The target was the DUF3037 domain-containing protein from Parapedobacter.

Target sequence: MNAKTYNHALLQYRHSQALGEVMNIGLIAYFPTHRQLAFLYPENLNRLRFAYNIIPEKTIRGYFSVFSKRVEEFNANPGLFPKGKIDESFQRFVENEFLPADSSALQFGQYCTSVLYTDDIEHIKAQLYNQYLSVFQH

Starting minibinder sequence: MREKLEELREEYEEAKNEKELKEVFRKVENLAFDYFDGSENYEEAKEEIVEIKRKAKNTKEKIEKLMELIEKYLEEDEAQ

The two are predicted to dock like this:
Amino acid sequence: MNAKTYNHALLQYRHSQALGEVMNIGLIAYFPTHRQLAFLYPENLNRLRFAYNIIPEKTIRGYFSVFSKRVEEFNANPGLFPKGKIDESFQRFVENEFLPADSSALQFGQYCTSVLYTDDIEHIKAQLYNQYLSVFQH
Amino acid sequence: MREKLEELREEYEEAKNEKELKEVFRKVENLAFDYFDGSENYEEAKEEIVEIKRKAKNTKEKIEKLMELIEKYLEEDEAQ
């Protein structure tokens, strides 16, 4: 298949090591055609608070802030990220520059490659948000 | 704060496997974000915490470096 593609992965929260469940709380995406990185996260964490009662909200929001800033830095000057070249491996890049795979409560997972249906990446970001993150807005 | 840090240091010394070490790390991480929230150094501290996770070789190193970071800022606060 010769279609253009983009990459994405979910930021997942594991409430305890004993639980076999994770909840999606964010999403990172890379669009090679546009050389643009994006990090998406919900405005509030109500669904997480309803599921678990007590959550490390300051930790979670701290990571949202750092990841958002890092995306801005990448998009402004990609040459400052020579380690873990993103075009060679999206997963390795995310693990090197954002969050290693052996993280305790937060980890990126469910790495996917999807077909670029449109050059309008703002539309794609909206669809990814709706598919994976919109439940937090209710 | 110093009391909670010492309690976690004891848990660290008692941890016997990777699962227990990861539990200690998540507690130390939460303590760090709780401590730095609202501080004058918050923006810098957030980046330092994430850098420790990125660069550390293993879970023990993550715990040790993060405890050292908290201790560094505690000493600076107490010196003022």

All structures and binding effects described here came from computation rather than measurement.

## Trial 1: p.Asp34Glu

Predicted binding was unchanged by p.Asp34Glu, and the starting design remained the parent. Both acids, in the binder's second helix, only grazed target Lys58. Elsewhere, binder Glu47 traded a salt bridge with target Arg70 for contact with Lys69, and hydrogen bonds to the target's Arg14 backbone and Ser65 were lost, at no apparent net cost.

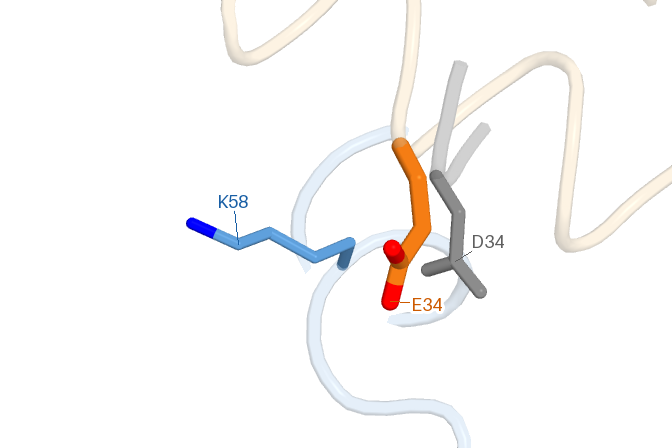
The p.Asp34Glu site beside target Lys58, with the old side chain gray, the new one orange and target residues blue. In every panel, a dashed line is a polar contact in that particular model; a bond that most other predictions lack is treated as absent in the text.

## Trial 2: p.Phe33Glu

The mutation p.Phe33Glu gave a large predicted loss. In the parent, this second-helix ring lay against Lys58, Thr59, Gly62 and Tyr63 on a target helix. The variant could not be placed reliably. Glycine leaves room for a broad hydrophobic group, and a charged carboxylate was probably a poor substitute.

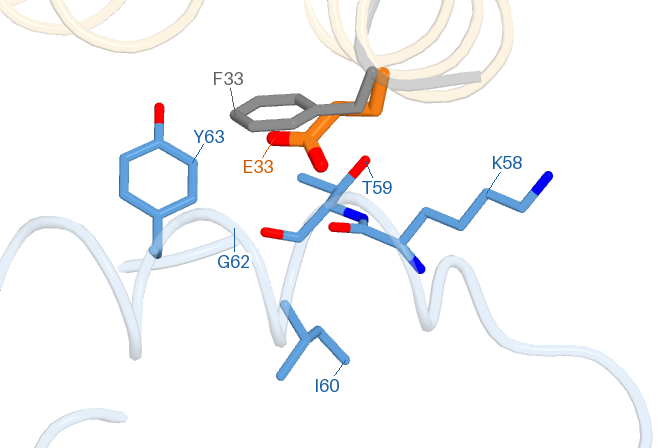
The p.Phe33Glu variant overlaid on the parent's pose, with target Lys58, Thr59, Ile60, Gly62 and Tyr63.

## Trial 3: p.Glu29Lys

With p.Glu29Lys, the design was a far poorer predicted binder. Binder Glu29, one turn from Phe33, had rested against target Thr59 and Tyr63 and hydrogen-bonded to the tyrosine. No dependable binding position emerged for the variant. Lysine cannot accept a hydrogen bond from the tyrosine hydroxyl, and it added positive charge near a basic target helix; either may have mattered.

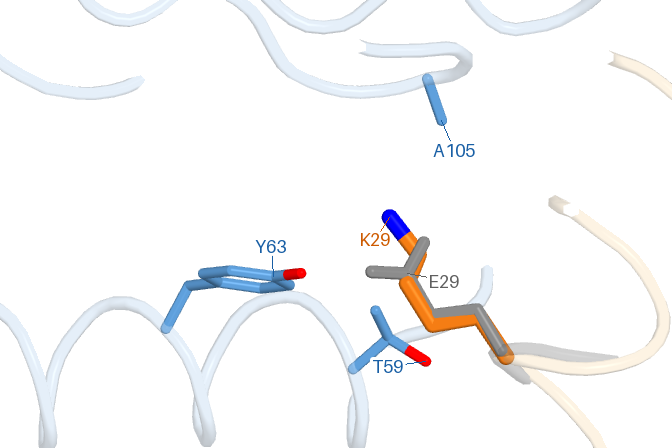
The p.Glu29Lys variant overlaid on the parent's pose, with target Thr59, Tyr63 and Ala105.

## Trial 4: p.Glu29Asp

Predicted binding was sharply reduced by p.Glu29Asp. The charge was preserved, yet the placement of the binder again became uncertain. This suggested that glutamate's extra methylene was needed to lie against target Thr59 and bring the carboxylate within reach of Tyr63.

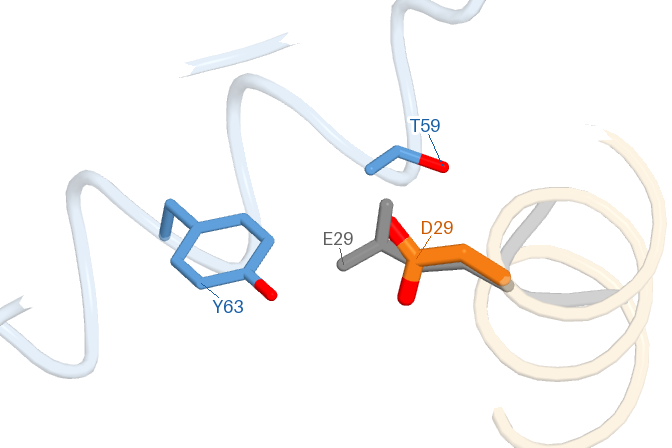
The p.Glu29Asp variant overlaid on the parent's pose, with target Thr59 and Tyr63.

## Trial 5: p.Phe33Ser

The binder carrying p.Phe33Ser was much less likely to bind, by the model. No convincing complex was obtained. A small, polar serine presumably left bare the surface around target Gly62 and Tyr63 that the ring had covered.

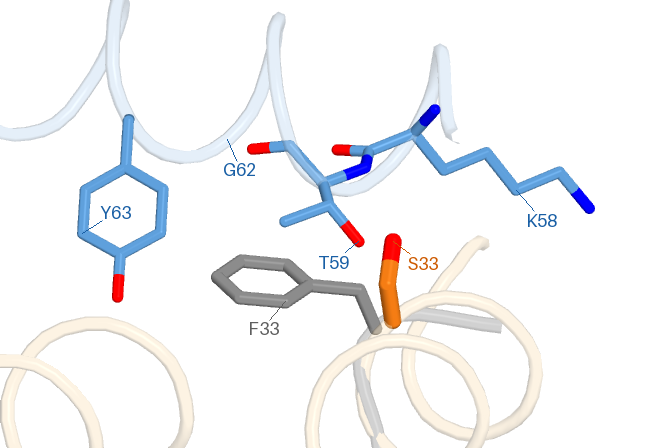
The p.Phe33Ser variant overlaid on the parent's pose, with target Lys58, Thr59, Gly62 and Tyr63.

## Trial 6: p.Phe33Leu

A large predicted loss followed p.Phe33Leu. Leucine kept the position hydrophobic, but the variant had no well-defined docking position. The shallow patch at target Gly62 seemed to need a flat aromatic face, which a smaller, branched side chain could not supply.

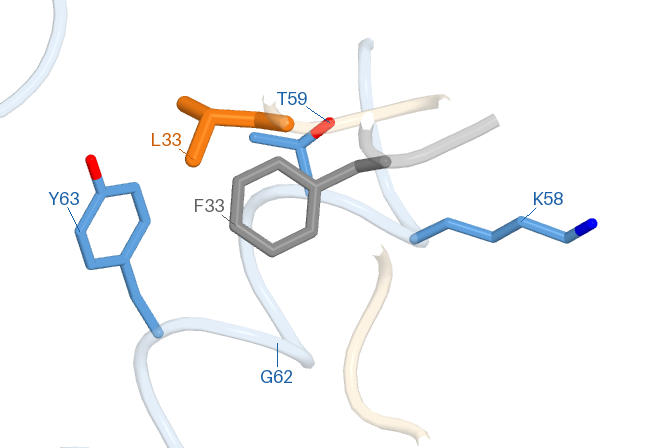
The p.Phe33Leu site with target Lys58, Thr59, Gly62 and Tyr63.

## Trial 7: p.Glu43Ala

The mutation p.Glu43Ala was predicted to diminish binding greatly. Glu43, in the binder's third helix, had only brushed target Ser65, yet the alanine variant could not be positioned with confidence. So faint a contact did not explain the result.

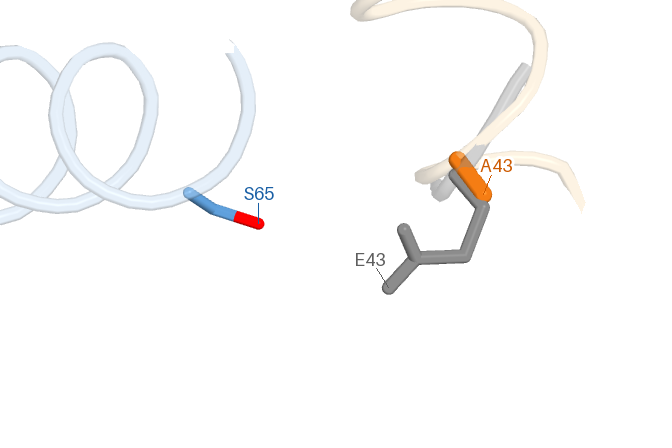
The p.Glu43Ala variant overlaid on the parent's pose, with target Ser65.

## Trial 8: p.Asn30Asp

Predicted binding was improved by p.Asn30Asp, and this variant became the parent. The aspartate kept the second helix's hydrogen bond to target Thr59, while binder Asp34, a turn away, gained a salt bridge with target Lys58. The links to target Arg14, Ser65 and Arg70 that had disappeared in trial 1 were lost here too. Adding negative charge without changing shape plausibly suited the neighborhood of Lys58.

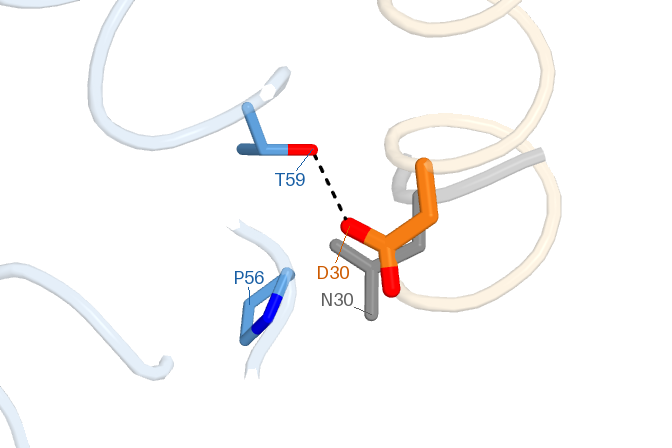
The p.Asn30Asp site with target Pro56 and Thr59.

## Trial 9: p.Lys53His

The mutation p.Lys53His produced a predicted gain and was carried forward. Lys53, in the binder's third helix, had hydrogen-bonded to target Tyr63 and Ser104 and touched Leu99. Histidine kept these interactions, adding a hydrogen bond to Asp102 and contact with Pro100. Its compact ring, able to donate and accept hydrogen bonds, probably fitted this target loop better than a flexible lysine. Binder Lys19 and Lys22 also reached target Gln17, and Lys22 bonded to the target's Asp102 backbone.

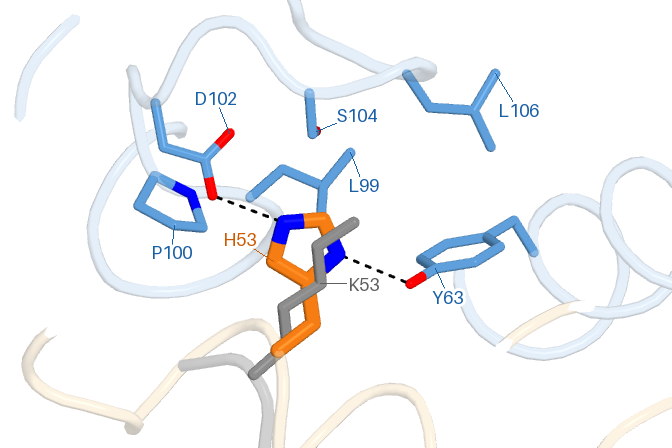
The p.Lys53His site with target Tyr63, Leu99, Pro100, Asp102, Ser104 and Leu106.

## Trial 10: p.Asp37Ser

With p.Asp37Ser, the design was a better predicted binder and replaced the parent. Asp37, in the binder's second helix, had formed a salt bridge with target Lys58. Serine stayed against that lysine and hydrogen-bonded to it instead. Why this helped was unclear, though a neutral residue may have eased charge crowding along a helix face that already held Asp30 and Asp34.

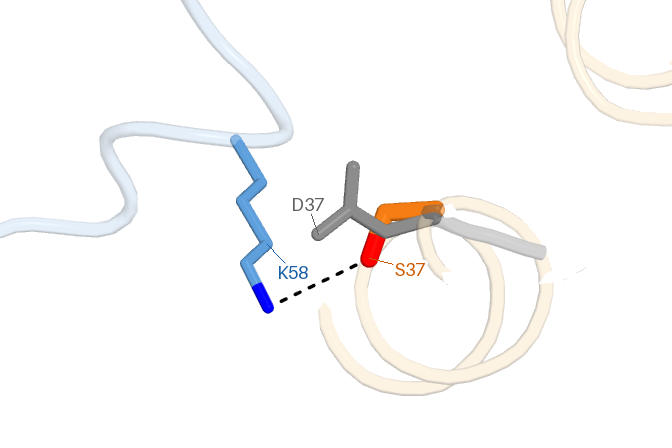
The p.Asp37Ser site with target Lys58.

## Trial 11: p.Glu23His

Predicted binding was reduced by p.Glu23His, so the parent was kept. Glu23, in the binder's second helix, had leaned against target Gln17 and hydrogen-bonded to its backbone, whereas histidine made only glancing contact. The binder shifted, bringing its Phe25 against target Ser104 and breaking its bonds from Lys22 to the target's Asp102 backbone and from Arg26 to target Tyr13. That rearrangement may have been the real cost.

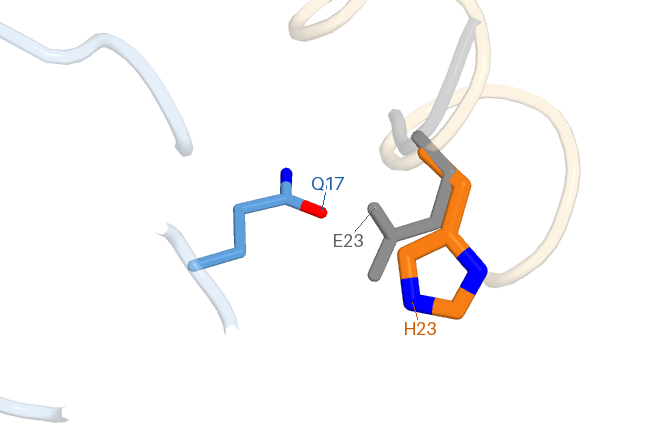
The p.Glu23His site with target Gln17, with the parent overlaid on the new pose.

## Trial 12: p.Arg54Lys

The mutation p.Arg54Lys caused a large predicted loss. Arg54, in the binder's third helix, had spread across target Asn96, Glu97 and Phe98 and hydrogen-bonded to the Asn96 backbone. Lysine retained contact only with Glu97 and still sat near the like charge of target Arg70. Binder His53 also lost its bond to target Asp102. Arginine's broad, hydrogen-bonding guanidinium group evidently offered more than positive charge.

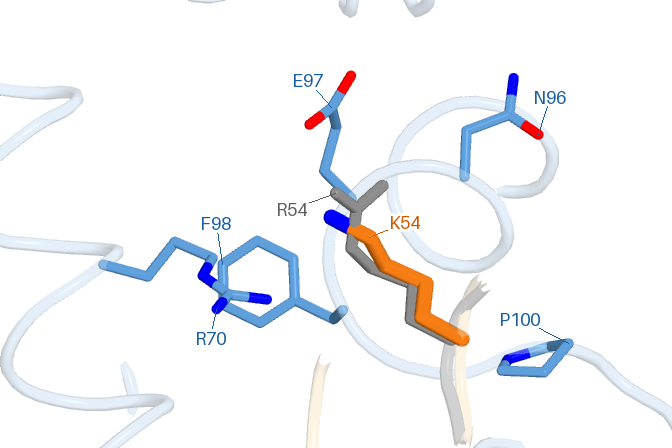
The p.Arg54Lys site with target Arg70, Asn96, Glu97, Phe98 and Pro100.

## Trial 13: p.Lys22Arg

The mutation p.Lys22Arg made no real difference to predicted binding and was not retained. From the binder's second helix, arginine touched target Gln17 and Ser103 as lysine had, but lacked the hydrogen bond to the Asp102 backbone. That bond therefore appeared dispensable.

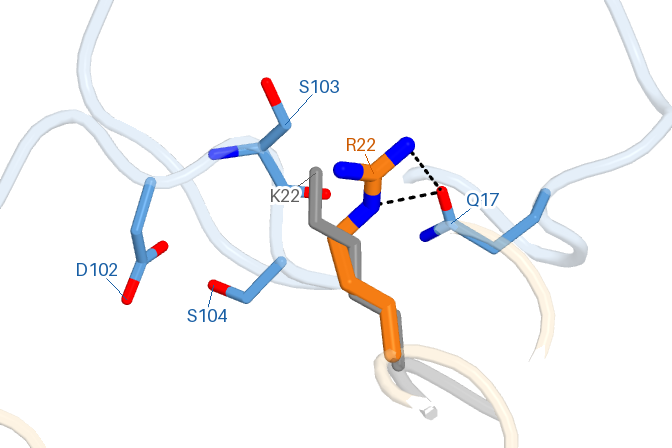
The p.Lys22Arg site with target Gln17, Asp102, Ser103 and Ser104.

## Trial 14: p.Glu43Lys

The p.Glu43Lys variant was less likely to bind, by the model. Neither side chain held a lasting contact with the target, although binder Arg26 lost its hold on target Tyr13 and His15, and binder Lys22 its bond to target Asp102. Local contacts offered no explanation. Since alanine had also fared poorly, the acid may have contributed through long-range electrostatics or the binder's own stability.

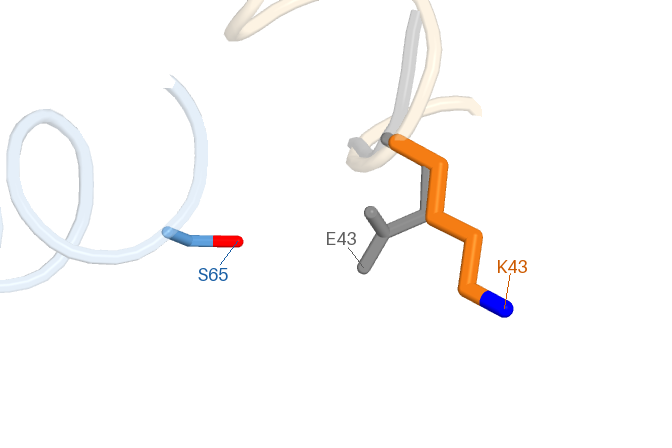
The p.Glu43Lys site with target Ser65.

## Trial 15: p.Asp30Tyr

Introducing p.Asp30Tyr was predicted to diminish binding severely. Binder Asp30 had nestled against target Pro56 and hydrogen-bonded to Thr59. Tyrosine did neither and merely skimmed target His15, while binder Lys22 and Glu23 lost interactions with target Gln17. The ring was probably too bulky for a site that had accommodated asparagine and aspartate.

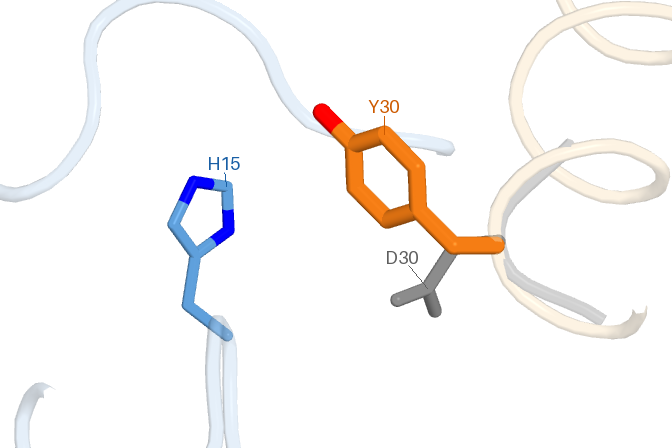
The p.Asp30Tyr site with target His15, with the parent overlaid on the new pose.

## Trial 16: p.Glu23Pro

Predicted binding held level with p.Glu23Pro, and the parent stayed in place. Proline gave up the glutamate's interactions with target Gln17, and binder Lys22 left that residue too. These contacts thus seemed optional, suggesting that histidine's penalty had come from repositioning the binder. Proline's place early in the helix may have made it tolerable.

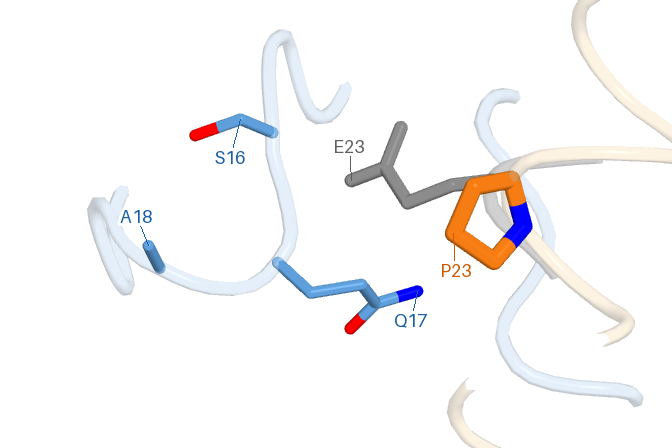
The p.Glu23Pro site with target Ser16, Gln17 and Ala18.

## Trial 17: p.Asp34Glu

Applied to the current parent, p.Asp34Glu gave a large predicted loss. The aspartate's slight contact with target Lys58 vanished and the binder moved. Its Phe25 and Glu29 engaged target Ser104, while its Lys22 and Glu23 lost interactions with target Gln17. The faint original contact could not account for the loss. The same mutation had been neutral in the starting design, so its effect apparently depended on the intervening mutations.

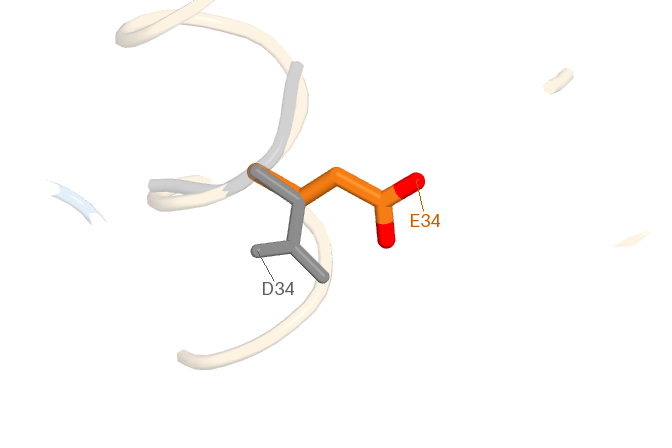
The p.Asp34Glu site, with the parent overlaid on the new pose and no target residue close enough to draw.

## Trial 18: p.Phe33Trp

With p.Phe33Trp, the design was a poorer predicted binder. Tryptophan covered the same target residues as phenylalanine: Lys58, Thr59, Gly62 and Tyr63. Binder Glu47 and Glu51 gained salt bridges with target Arg70, but binder Lys22 lost target Gln17 and Asp102, and binder Arg26 lost target Tyr13. An aromatic face seemed to preserve the local fit, while the extra bulk may have disturbed the rest of the helix's contacts.

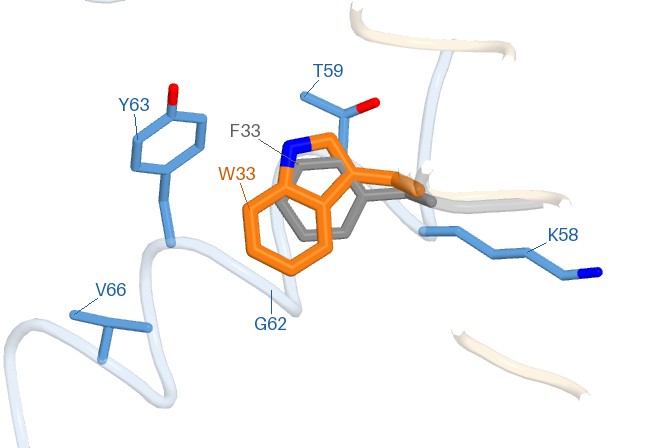
The p.Phe33Trp site with target Lys58, Thr59, Gly62, Tyr63 and Val66.

## Trial 19: p.Lys62Glu

Predicted binding was greatly reduced by p.Lys62Glu. Lys62, in the binder's fourth helix, had formed a salt bridge with target Asp102, whereas glutamate made no persistent contact. Binder His53 lost its hydrogen bonds to target Asp102 and Ser104, and a new salt bridge from binder Lys22 to Asp102 did not compensate. Placing an acid opposite an acid probably unsettled the interactions around this loop.

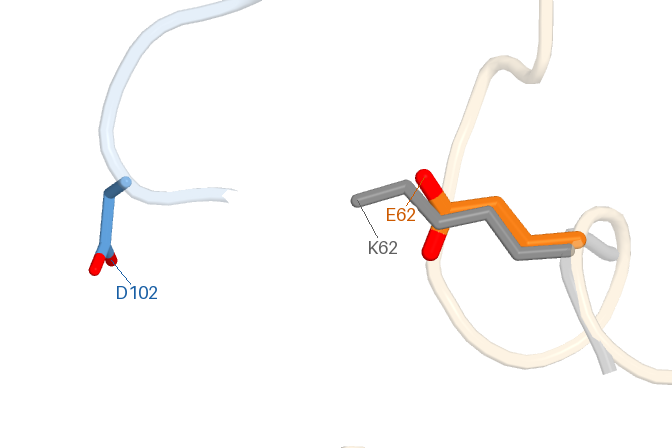
The p.Lys62Glu site with target Asp102.

## The final design and the target's preferences

The best design came from trial 10 and combined p.Asn30Asp, p.Lys53His and p.Asp37Ser. It was a far better predicted binder than the starting design, with a confidently modelled interface.

Final sequence: MREKLEELREEYEEAKNEKELKEVFRKVEDLAFDYFSGSENYEEAKEEIVEIHRKAKNTKEKIEKLMELIEKYLEEDEAQ

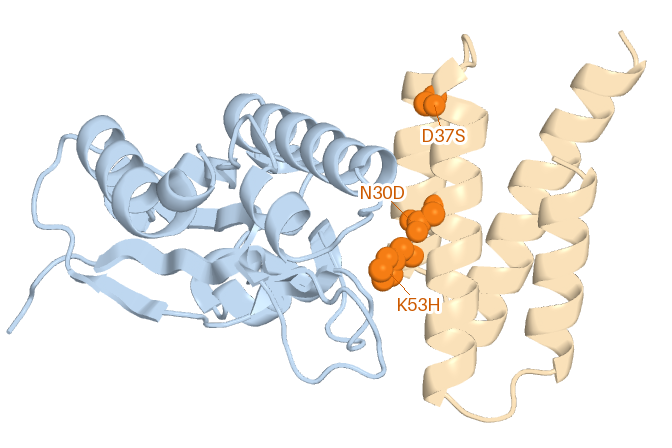
The final complex, with the target pale blue, the binder pale orange and the mutated side chains as orange spheres.

Against the target helix running through Lys58 to Tyr63, the predictions favored phenylalanine at binder position 33, a full-length glutamate at 29, a compact acid at 30 and serine at 37. Against the target stretch from Asn96 to Ser104, they favored histidine at binder position 53, arginine at 54 and a positive lysine at 62. Binder Arg26, Lys46, Glu47 and Val50 also lined the interface but were not varied.

Binder positions 22 and 23, near target Gln17, were more forgiving, though histidine at 23 was disfavored. The predictions argued against a nonaromatic or larger residue at 33, bulk at 30, charge reversal at 29 or 62, and replacing Glu43 despite its lack of steady contact. Even conservative swaps at 29, 54 and, in the final design, 34 brought large predicted losses, so matching charge alone was not enough.